# Design review: an antibody Fv against a bacterial DNA-binding protein

The target is a DNA-binding protein from a Methylocystaceae bacterium, possibly one domain of the full protein. The binder is an antibody Fv, with one heavy and one light variable domain, numbered sequentially along each chain.

Target sequence: MYESKNKYASQKEKLFTLSERLEHGMLKPQEVWSLAGKAKTTFYEDVKAGKVVLRKIGLRSSGVYGPDAKRYIESCLSFVGD

Starting antibody: VH: QVQLVQSGAEVKKPGSSVKVSCKASGYTFTKRFIHWVRQAPGQGLEWMGWIHPGEGFIQYNEKFKGRVTITADKSTSTAYMELSSLRSEDTAVYYCARRGKRGFYWGQGTTVTVSS VL: DIQMTQSPSSLSASVGDRVTITCKASQNISSRLAWYQQKPGKAPKSLISSASSLASGVPSRFSGSGSGTDFTLTISSLQPEDFATYFCQQQTLLTSTFGQGTKVEIK

Folding the sequences together gives this model.
């Protein structure tokens, strides 16, 4: 419904702000590990350990639910190395 | 080893714009947030926004939305903050800062004076 | 929007005194709180991150405590070089705001 017929939705090209995505949307796994300052391999170790959960968004794609991504990134920012 | 070196002081007239640069070294520029913070004379610190140069995400303090533009140039490892429609109350020291393990690594500050 | 309220706004103290500065967040920020020291004409210097973690090179007389909304910076025995202004900062992902500062002056 974000792409409703009103002119506002058309003008915005359905682009969501990071705030909107973190509050109600989804982030790509790469966006999450990058914002968290983690290597890809470390991120997937965290997934395996249950520290962050992947959700299916399509047949062959996954993402992280925004609120979960926010909590995970913020927890990592407190101890981001160098 | 981490260094943030900012452009020099500026004197501006009301209604004009200023663009402050912040050149980063000693770390991988695309992997860390760059924040912009200002401090008016005798006042506290005011957060303006951040950019993640690698992902291109930008967040602004709503107080400055519409007047502030934060950008980054990955090829030169330089972040920029541009403030438009300057007023006398925009007179301040402007800092860039990178978040590190134990707090921010601060640039040296750039004094912007807005006067007629 | 998360407001940070510091108290006191200023205090006078003598070398050797124990100094306590408080910072209150308008919402729960867990432990996402940093403390900074700033001397006139200088950029702020990081003291504490994550509410209680001392930054590299910061003397052990500095300590931080608290979580949620109420946080404290303590200087156990004030030294001549500690006369400065101190700021707290919340660091959630989307925003970051500072307390108004606490000026510590020589008595």
């Amino acid at each position: 419904m974000y792409e409703s017929k009103n002119k506002y939705a058309s003008q915005k090209e359905k682009l969501f702000t990071l705030s909107e995505r973190l509050e109600h949307g989804m982030l790509k796994p790469q966006e999450v590990w990058s914002l968290a300052g983690k290597a890809k391999t470390t991120f997937y170790e965290d997934v395996k350990a249950g520290k962050v959960v992947l959700r299916k968004i399509g047949l062959r794609s996954s993402g992280v639910y925004g609120p979960d991504a926010k909590r995970y990134i913020e927890s990592c920012l407190s101890f981001v190395g160098d | 080893q981490v260094q943030l070196v900012q452009s020099g002081a500026e004197v501006k007239k009301p209604g004009s714009s200023v663009k402050v640069s912040c050149k980063a070294s000693g770390y991988t520029f695309t992997k860390r947030f760059i924040h912009w913070v200002r401090q008016a004379p005798g006042q506290g610190l005011e957060w303006m926004g951040w950019i993640h140069p690698g992902e291109g995400f930008i967040q602004y303090n709503e107080k400055f939305k519409g007047r502030v533009t934060i950008t980054a140039d990955k090829s030169t490892s330089t972040a920029y903050m541009e403030l438009s429609s300057l007023r006398s109350e925009d007179t301040a020291v402007y800092y860039c800062a990178r978040r590190g393990k134990r707090g921010f690594y601060w640039g040296q500050g750039t004094t912007v004076t807005v006067s007629s | 929007d998360i407001q940070m309220t510091q108290s006191p706004s200023s205090l006078s103290a003598s070398v050797g005194d124990r100094v306590t500065i408080t910072c209150k967040a308008s919402q729960n920020i867990s432990s996402r709180l940093a403390w900074y020291q700033q001397k006139p004409g200088k950029a702020p210097k990081s003291l504490i991150s994550s509410a209680s973690s001392l930054a590299s090179g910061v003397p052990s007389r500095f300590s931080g405590s608290g979580s949620g909304t109420d946080f404290t910076l303590t200087i156990s025995s004030l030294q001549p070089e500690d006369f400065a202004t101190y700021f707290c900062q919340q660091q959630t992902l989307l925003t970051s705001t500072f307390g108004q500062g606490t000026k510590v002056e020589i008595k």

Structures and binding changes alike were computed, by a model that scores predicted interfaces; nothing was measured.

## The site and the starting interface

The antibody sat on helical surfaces of the target and the loop ending in Asp82. In the starting model, heavy Phe33 packed on the target's Leu35 and Leu77, heavy Trp50 on Leu18, and heavy Phe57 on Leu18, Glu31 and Leu35. Heavy His52 and Glu55 met Ser34. From the light chain, Leu93 and Leu94 covered Leu22 and its surroundings, while Arg32 formed a salt bridge with Glu74. Heavy Arg32 reached Val80 and Gly81.

## Heavy position 55, beside Gln30, Glu31 and Ser34

The first mutant combined heavy glutamate 55 to phenylalanine with light glutamine 91 to histidine. Its predicted affinity fell sharply. Glu55, in CDR-H2, had hydrogen-bonded to the target's Gln30 and Ser34 while sitting close to Glu31, a like charge. Light Gln91 had no steady contact. The model could not place the mutant reliably, so the cause stayed open.

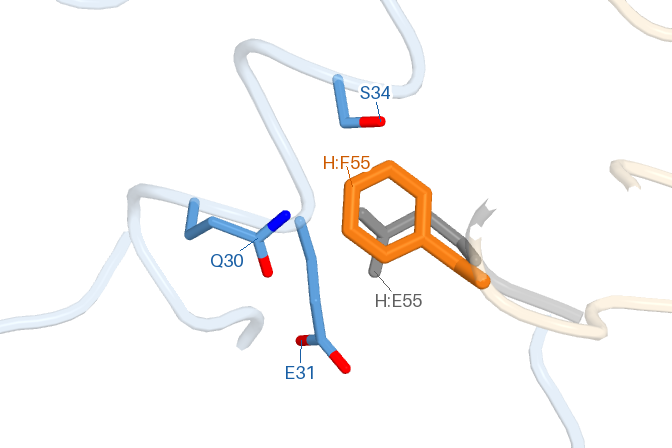
Heavy glutamate 55 (gray) to phenylalanine (orange), laid onto the earlier design's pose, with target residues Gln30, Glu31 and Ser34 in blue. In every panel, a dashed line is a polar contact in that particular model; a bond that most other predictions lack is treated as absent in the text.

The next mutant joined heavy glutamate 55 to arginine with light threonine 92 to leucine. Computed binding went down steeply. Arginine reverses the charge near the target's Glu31, which might have been expected to help, but no reliable placement emerged to test that idea. Light Thr92 had only grazed Glu74 beforehand.

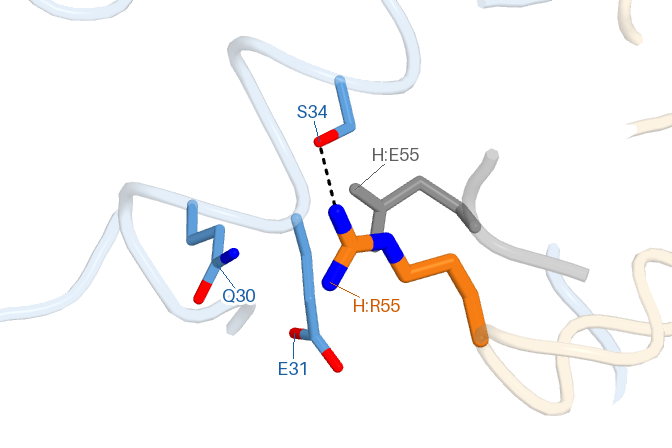
Heavy glutamate 55 to arginine, with target residues Gln30, Glu31 and Ser34.

Two neighboring CDR-H2 substitutions followed together: heavy histidine 52 to tyrosine and heavy glutamate 55 to asparagine. Again there was a large fall in predicted affinity. In the current lead, still the starting antibody, the His52 side chain hydrogen-bonded to the backbone of the target's Ser34 and packed on Ser34 and Leu35. With the mutant's pose uncertain, neither substitution could be singled out.

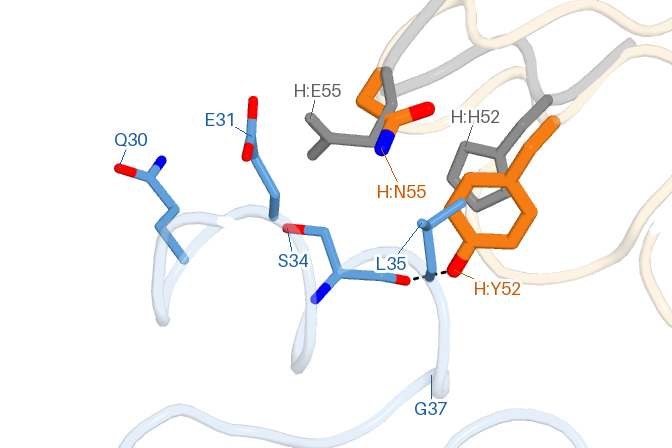
Heavy glutamate 55 to asparagine and histidine 52 to tyrosine, with target residues Gln30, Glu31, Ser34, Leu35 and Gly37.

Heavy glutamate 55 to tyrosine was then made alone. Computed binding dropped heavily, and here the loss belonged to position 55. Tyrosine also removes the negative charge near the target's Glu31, so removing it was not enough by itself. Its bulk may have been hard to fit, though the unsettled pose could not show this.

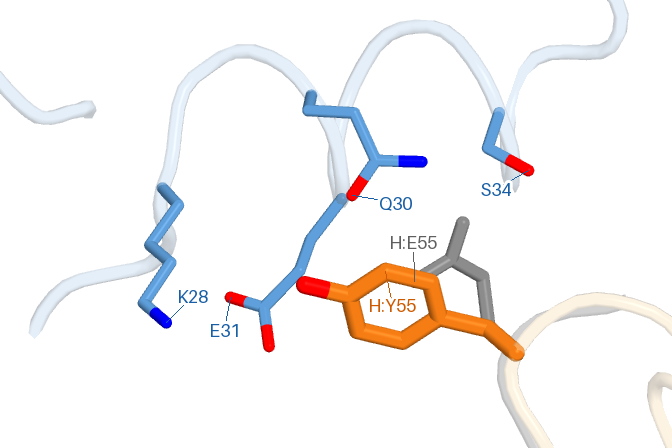
Heavy glutamate 55 to tyrosine, laid onto the earlier design's pose, with target residues Lys28, Gln30, Glu31 and Ser34.

## Heavy Phe33 and light Leu93, on either side of the target's hydrophobic patch

This mutant paired heavy phenylalanine 33 to tryptophan with light leucine 93 to tyrosine. Predicted affinity fell. Trp33 kept its packing on the target's Leu35 and Leu77, and its side chain added a hydrogen bond to the backbone of Leu35. Light Tyr93, however, touched only Glu74, giving up Leu22, Ile73 and a hydrogen bond from its own backbone to Glu74. The pose shifted, and light Arg32 lost its salt bridge with Glu74. The larger, more polar tyrosine probably suited the greasy contacts less well, but the two substitutions were not separated.

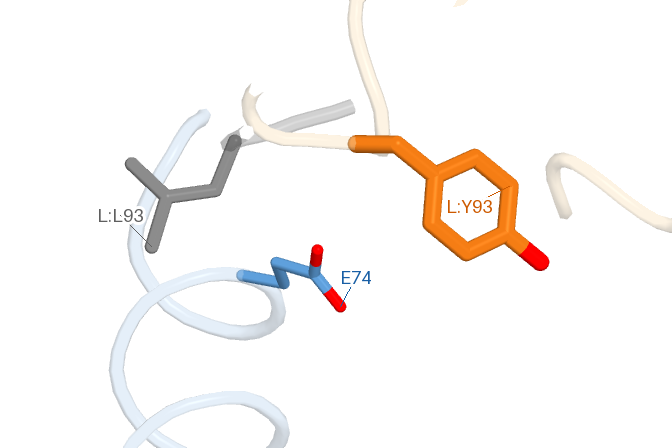
Light leucine 93 to tyrosine, with the old binder laid onto the new pose and target residue Glu74 shown.

## Heavy position 55 again

Heavy glutamate 55 to leucine was a single substitution. Predicted affinity rose, and Leu55 was carried forward in a new lead. The hydrogen bonds to the target's Gln30 and Ser34 disappeared, as did the like charge near Glu31. Leu55 packed on Glu31, Ser34 and Leu35 instead. A plausible reason is that a compact, nonpolar side chain suits Leu35 better than a charged one.

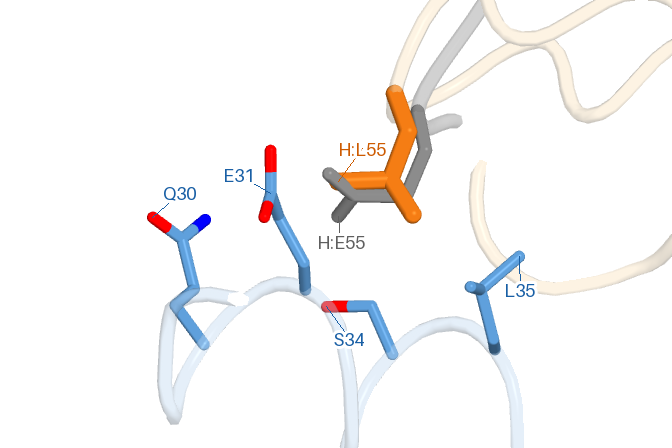
Heavy glutamate 55 to leucine, with target residues Gln30, Glu31, Ser34 and Leu35.

## CDR-H3 and the light-chain loops

Next came heavy arginine 99 to asparagine with light leucine 94 to asparagine. Computed binding stayed about level, and the current lead was kept. Asn99 preserved a side-chain hydrogen bond to the backbone of the target's Leu77 but lost the packing there. Light Asn94 exchanged its packing on Ser19 and Leu22 for a hydrogen bond to Lys70. New polar contacts may have offset the lost packing.

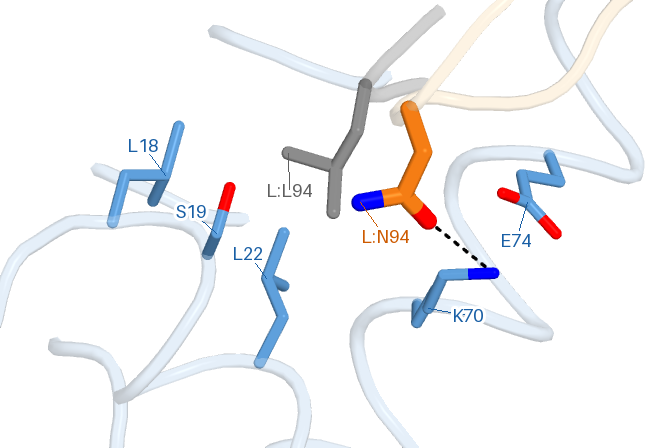
Light leucine 94 to asparagine, with target residues Leu18, Ser19, Leu22, Lys70 and Glu74.

The following mutant carried heavy lysine 101 to arginine and light arginine 32 to tyrosine. Predicted affinity went up, and both substitutions entered the lead. Lys101 had only grazed the target's last residues; Arg101 packed on Val80 and Gly81 and made a backbone-to-backbone hydrogen bond with Val80. Light Arg32 had scarcely touched Glu74, whereas Tyr32 packed on Glu74, Ser75 and Ser78, with a side-chain hydrogen bond to the backbone of Ser75. Tyrosine's aromatic ring and hydroxyl plausibly suit this mixed surface, but the gain belongs to the pair.

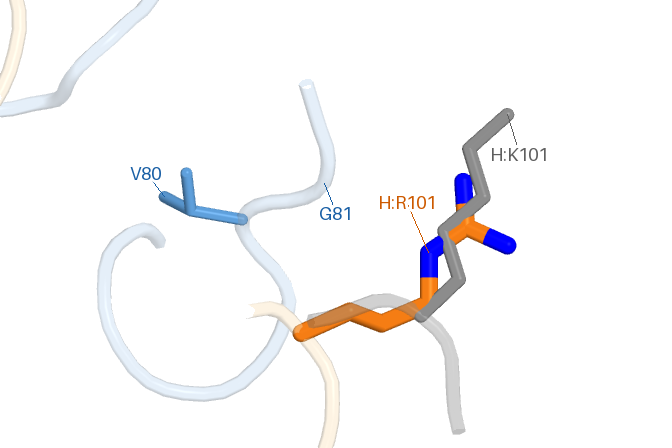
Heavy lysine 101 to arginine, with target residues Val80 and Gly81.

Light threonine 92 to arginine was tested alone. Computed binding fell sharply. Thr92 had made only slight contact with the target's Glu74, and an arginine could in principle have paired with that acid. No dependable pose was found, so the contacts gave no explanation.

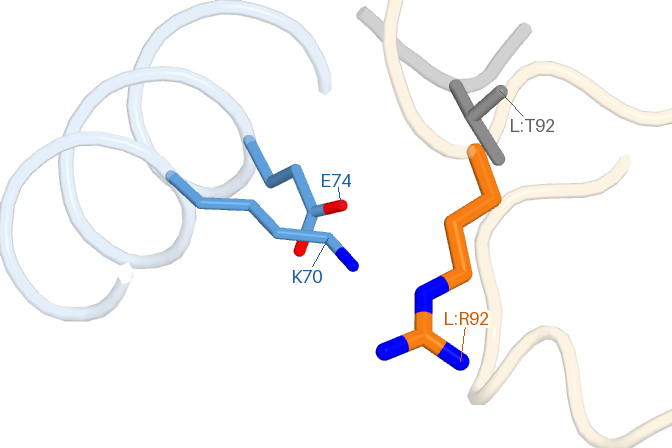
Light threonine 92 to arginine, with target residues Lys70 and Glu74.

## CDR-H1 and the facing light chain

Heavy arginine 32 to isoleucine was joined with light leucine 93 to phenylalanine. Predicted affinity declined. In the lead, heavy Arg32 packed on the target's Val80, hydrogen-bonded to the backbone of Gly81 and formed a salt bridge with Asp82; Ile32 held none of these. Light Phe93 kept the old contacts and spread onto Leu35, Lys70 and Leu77. Losing a positive charge beside Asp82 may have outweighed the added packing, though the pose also shifted.

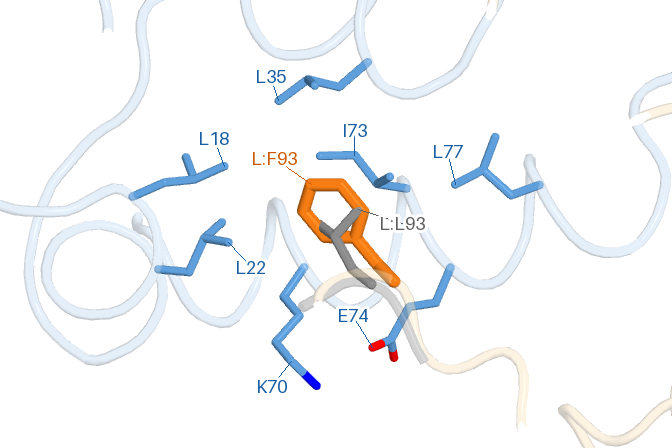
Light leucine 93 to phenylalanine, with target residues Leu18, Leu22, Leu35, Lys70, Ile73, Glu74 and Leu77.

Another pair was heavy tyrosine 27 to serine and light threonine 92 to isoleucine. Computed binding went down by a large margin. Yet Tyr27 had barely met the target's Asp82, and Ile92 still only skimmed Lys70 and Glu74. Heavy Arg32 lost its packing on Val80, a change that seems too small to account for the result.

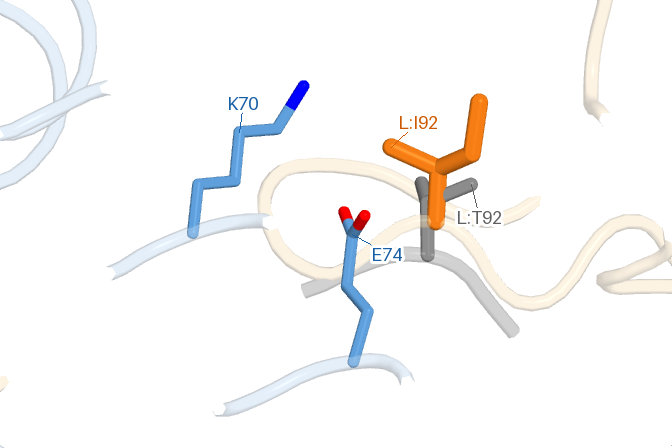
Light threonine 92 to isoleucine, with target residues Lys70 and Glu74.

Heavy phenylalanine 33 to tyrosine, made alone, left predicted affinity about the same. Tyr33 kept its packing on the target's Leu35 and Leu77 and gained a side-chain hydrogen bond to the backbone of Leu35. Heavy Arg32 lost its contacts with Val80 and Gly81, and Arg101 its backbone hydrogen bond with Val80. These losses may have balanced the gain; Phe33 stayed.

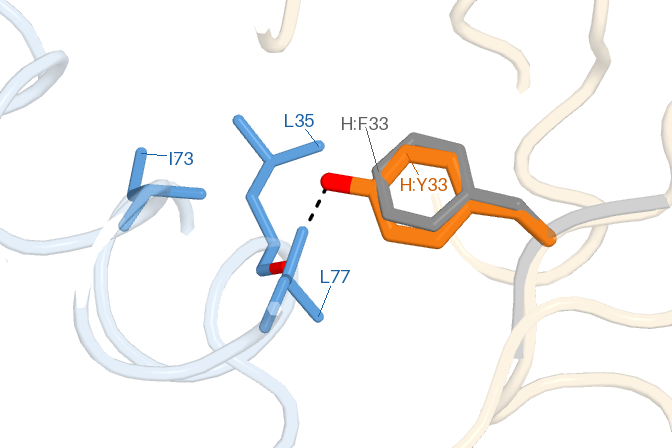
Heavy phenylalanine 33 to tyrosine, with target residues Leu35, Ile73 and Leu77.

Two light-chain substitutions came next, tyrosine 32 to leucine and leucine 93 to glutamine. The result was a steep fall in computed binding. Leu32 merely brushed the target's Ser78, losing its hold on Glu74 and Ser75. Gln93 packed on Glu74 but left Leu22 and Ile73, a likely cost of putting a polar side chain against nonpolar neighbors. The pose moved too, and the pair cannot be divided.

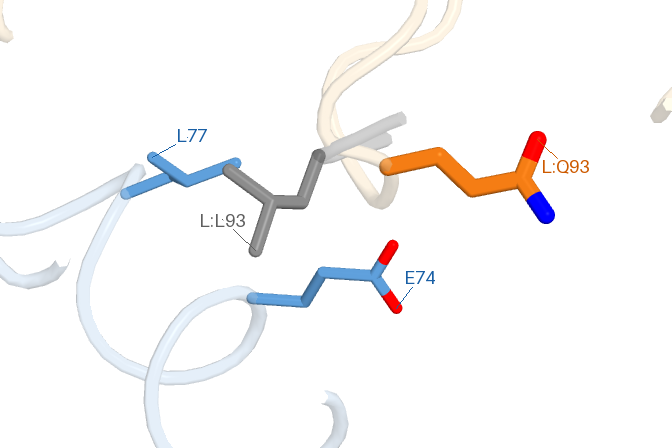
Light leucine 93 to glutamine, with the old binder laid onto the new pose and target residues Glu74 and Leu77 shown.

Heavy phenylalanine 33 to leucine was also tried alone. Predicted affinity fell. Leu33 only lightly touched the target's Leu35 and no longer reached Leu77, and the pose shifted. The smaller side chain, without an aromatic ring, probably filled this space poorly.

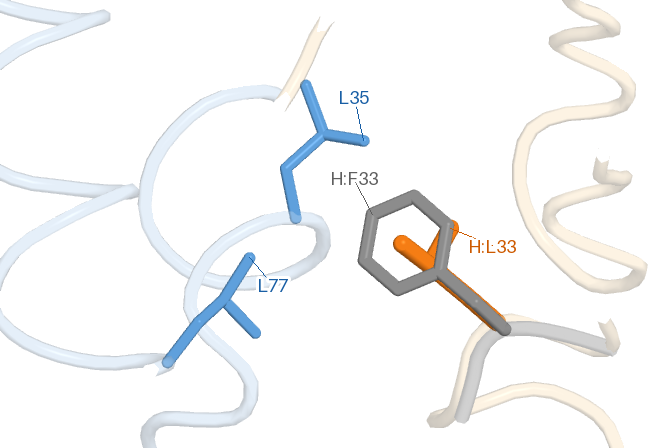
Heavy phenylalanine 33 to leucine, with target residues Leu35 and Leu77.

## CDR-H2 and the light-chain edge near Val80

One mutant held heavy phenylalanine 57 to tyrosine and heavy arginine 99 to methionine. Computed binding fell heavily. Tyr57 still packed on the target's Leu18 and hydrogen-bonded to Arg21 and Glu31, but lost its packing on Leu35. Met99 packed on Leu77 without Arg99's hydrogen bond to the backbone there. As the pose shifted, heavy Trp50 came away from Leu18. The loss of nonpolar packing likely mattered, whichever substitution began it.

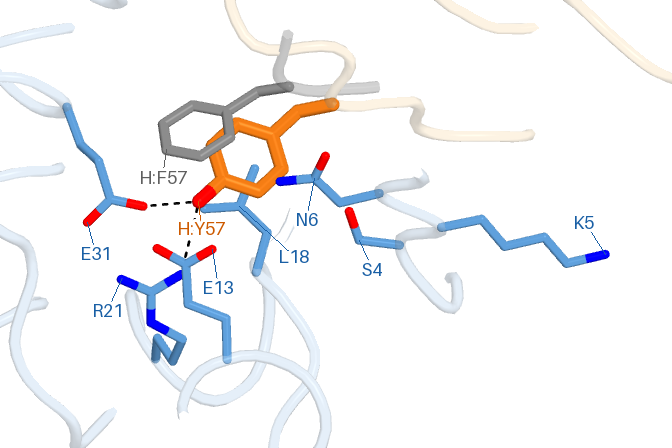
Heavy phenylalanine 57 to tyrosine, with target residues Ser4, Lys5, Asn6, Glu13, Leu18, Arg21 and Glu31.

Heavy histidine 52 to phenylalanine was combined with light serine 49 to lysine. Predicted affinity rose, and both joined the lead. Phe52 kept the packing on the target's Ser34 and Leu35 but gave up the hydrogen bond to Ser34's backbone. Light Lys49, previously a serine without steady contact, hydrogen-bonded through its side chain to the backbone of Leu77 and packed on Ser78 and Val80. Heavy Arg32 lost its contacts with Val80, Gly81 and Asp82. The longer lysine's new contacts may have helped, but the pair shares the credit.

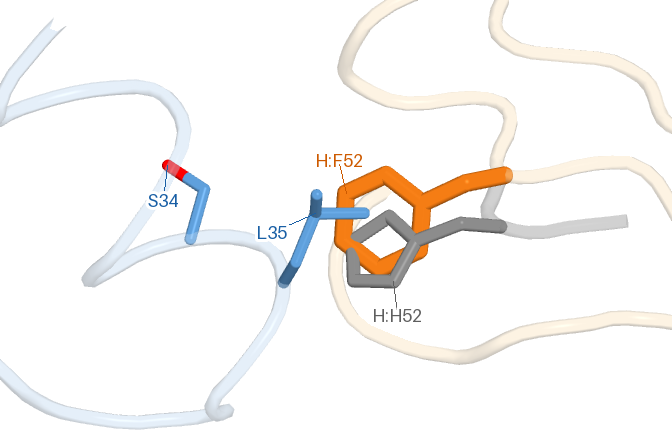
Heavy histidine 52 to phenylalanine, with target residues Ser34 and Leu35.

In this new lead, heavy phenylalanine 33 to leucine returned with light leucine 94 to valine. Computed binding dropped sharply. Leu33 again made only faint contact with the target's Leu35 and Leu77. Val94 packed on Lys70 rather than Ser19 and Leu22. Both side chains were smaller than those they replaced, a plausible source of lost packing.

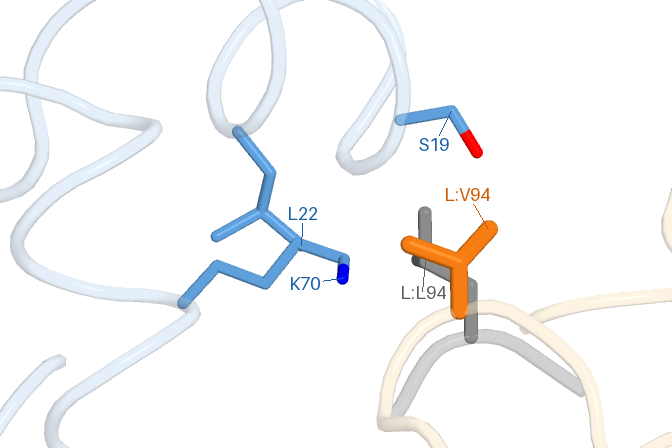
Light leucine 94 to valine, with target residues Ser19, Leu22 and Lys70.

Heavy phenylalanine 52 to leucine was paired with light serine 50 to threonine. Predicted affinity fell far below the lead's. Leu52 still packed on the target's Ser34 and Leu35, but Thr50 lost the side-chain hydrogen bond that Ser50 had made to the backbone of Ser78. The pose shifted, and heavy Phe33 lost Leu77. Thr50's extra bulk may have disturbed the fit, though this remains uncertain.

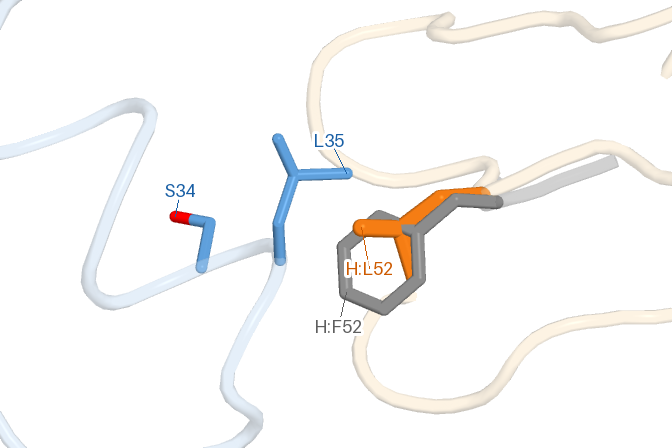
Heavy phenylalanine 52 to leucine, with target residues Ser34 and Leu35.

## The final lead

The best design combined heavy Phe52, Leu55 and Arg101 with light Tyr32 and Lys49. Its predicted affinity was far above the starting antibody's, and its modelled interface was confident. In that model, Arg101 formed a salt bridge with the target's Asp82.

Final antibody: VH: QVQLVQSGAEVKKPGSSVKVSCKASGYTFTKRFIHWVRQAPGQGLEWMGWIFPGLGFIQYNEKFKGRVTITADKSTSTAYMELSSLRSEDTAVYYCARRGRRGFYWGQGTTVTVSS VL: DIQMTQSPSSLSASVGDRVTITCKASQNISSYLAWYQQKPGKAPKSLIKSASSLASGVPSRFSGSGSGTDFTLTISSLQPEDFATYFCQQQTLLTSTFGQGTKVEIK

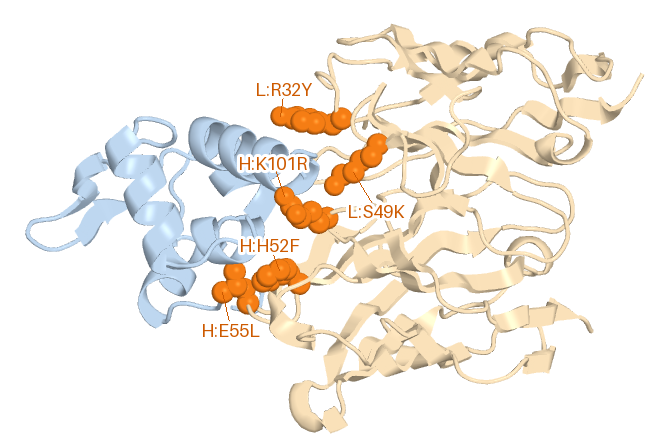
The whole final complex, with the target pale blue, the binder pale orange, and side chains that differ from the start as orange spheres.

## What this target wants from a binder

The predictions favor nonpolar packing around the target's Leu18, Leu22, Leu35 and Leu77. At heavy 33 they favor a large aromatic: phenylalanine and tyrosine scored about alike, while leucine alone weakened predicted binding. At heavy 55 they favor leucine; tyrosine alone was strongly disfavored, and phenylalanine, arginine and asparagine fared badly in pairs. Heavy Phe57 and Phe52 belong to the favored packing, though their alternatives were never tested alone.

On the light chain, leucine at 93 and tyrosine at 32 look worth keeping, with polar or larger replacements at 93 appearing only in weaker pairs. Position 94 is less settled: asparagine was tolerated alongside another change, while valine appeared in a poor pair. Light Lys49 and Ser50 suit the exposed backbone at Leu77 and Ser78. Light Thr92 is best left alone, since every replacement came with a large predicted loss, even though it barely met the target.

Near Asp82, positive charge is reasonable, and heavy Arg101 supplies it. Heavy Arg32 is less clear-cut: its replacement accompanied a predicted loss, yet a later lead improved while Arg32's own contacts vanished. The main things to avoid are shrinking the aromatic at heavy 33 and placing bulky, charged or polar side chains at heavy 55.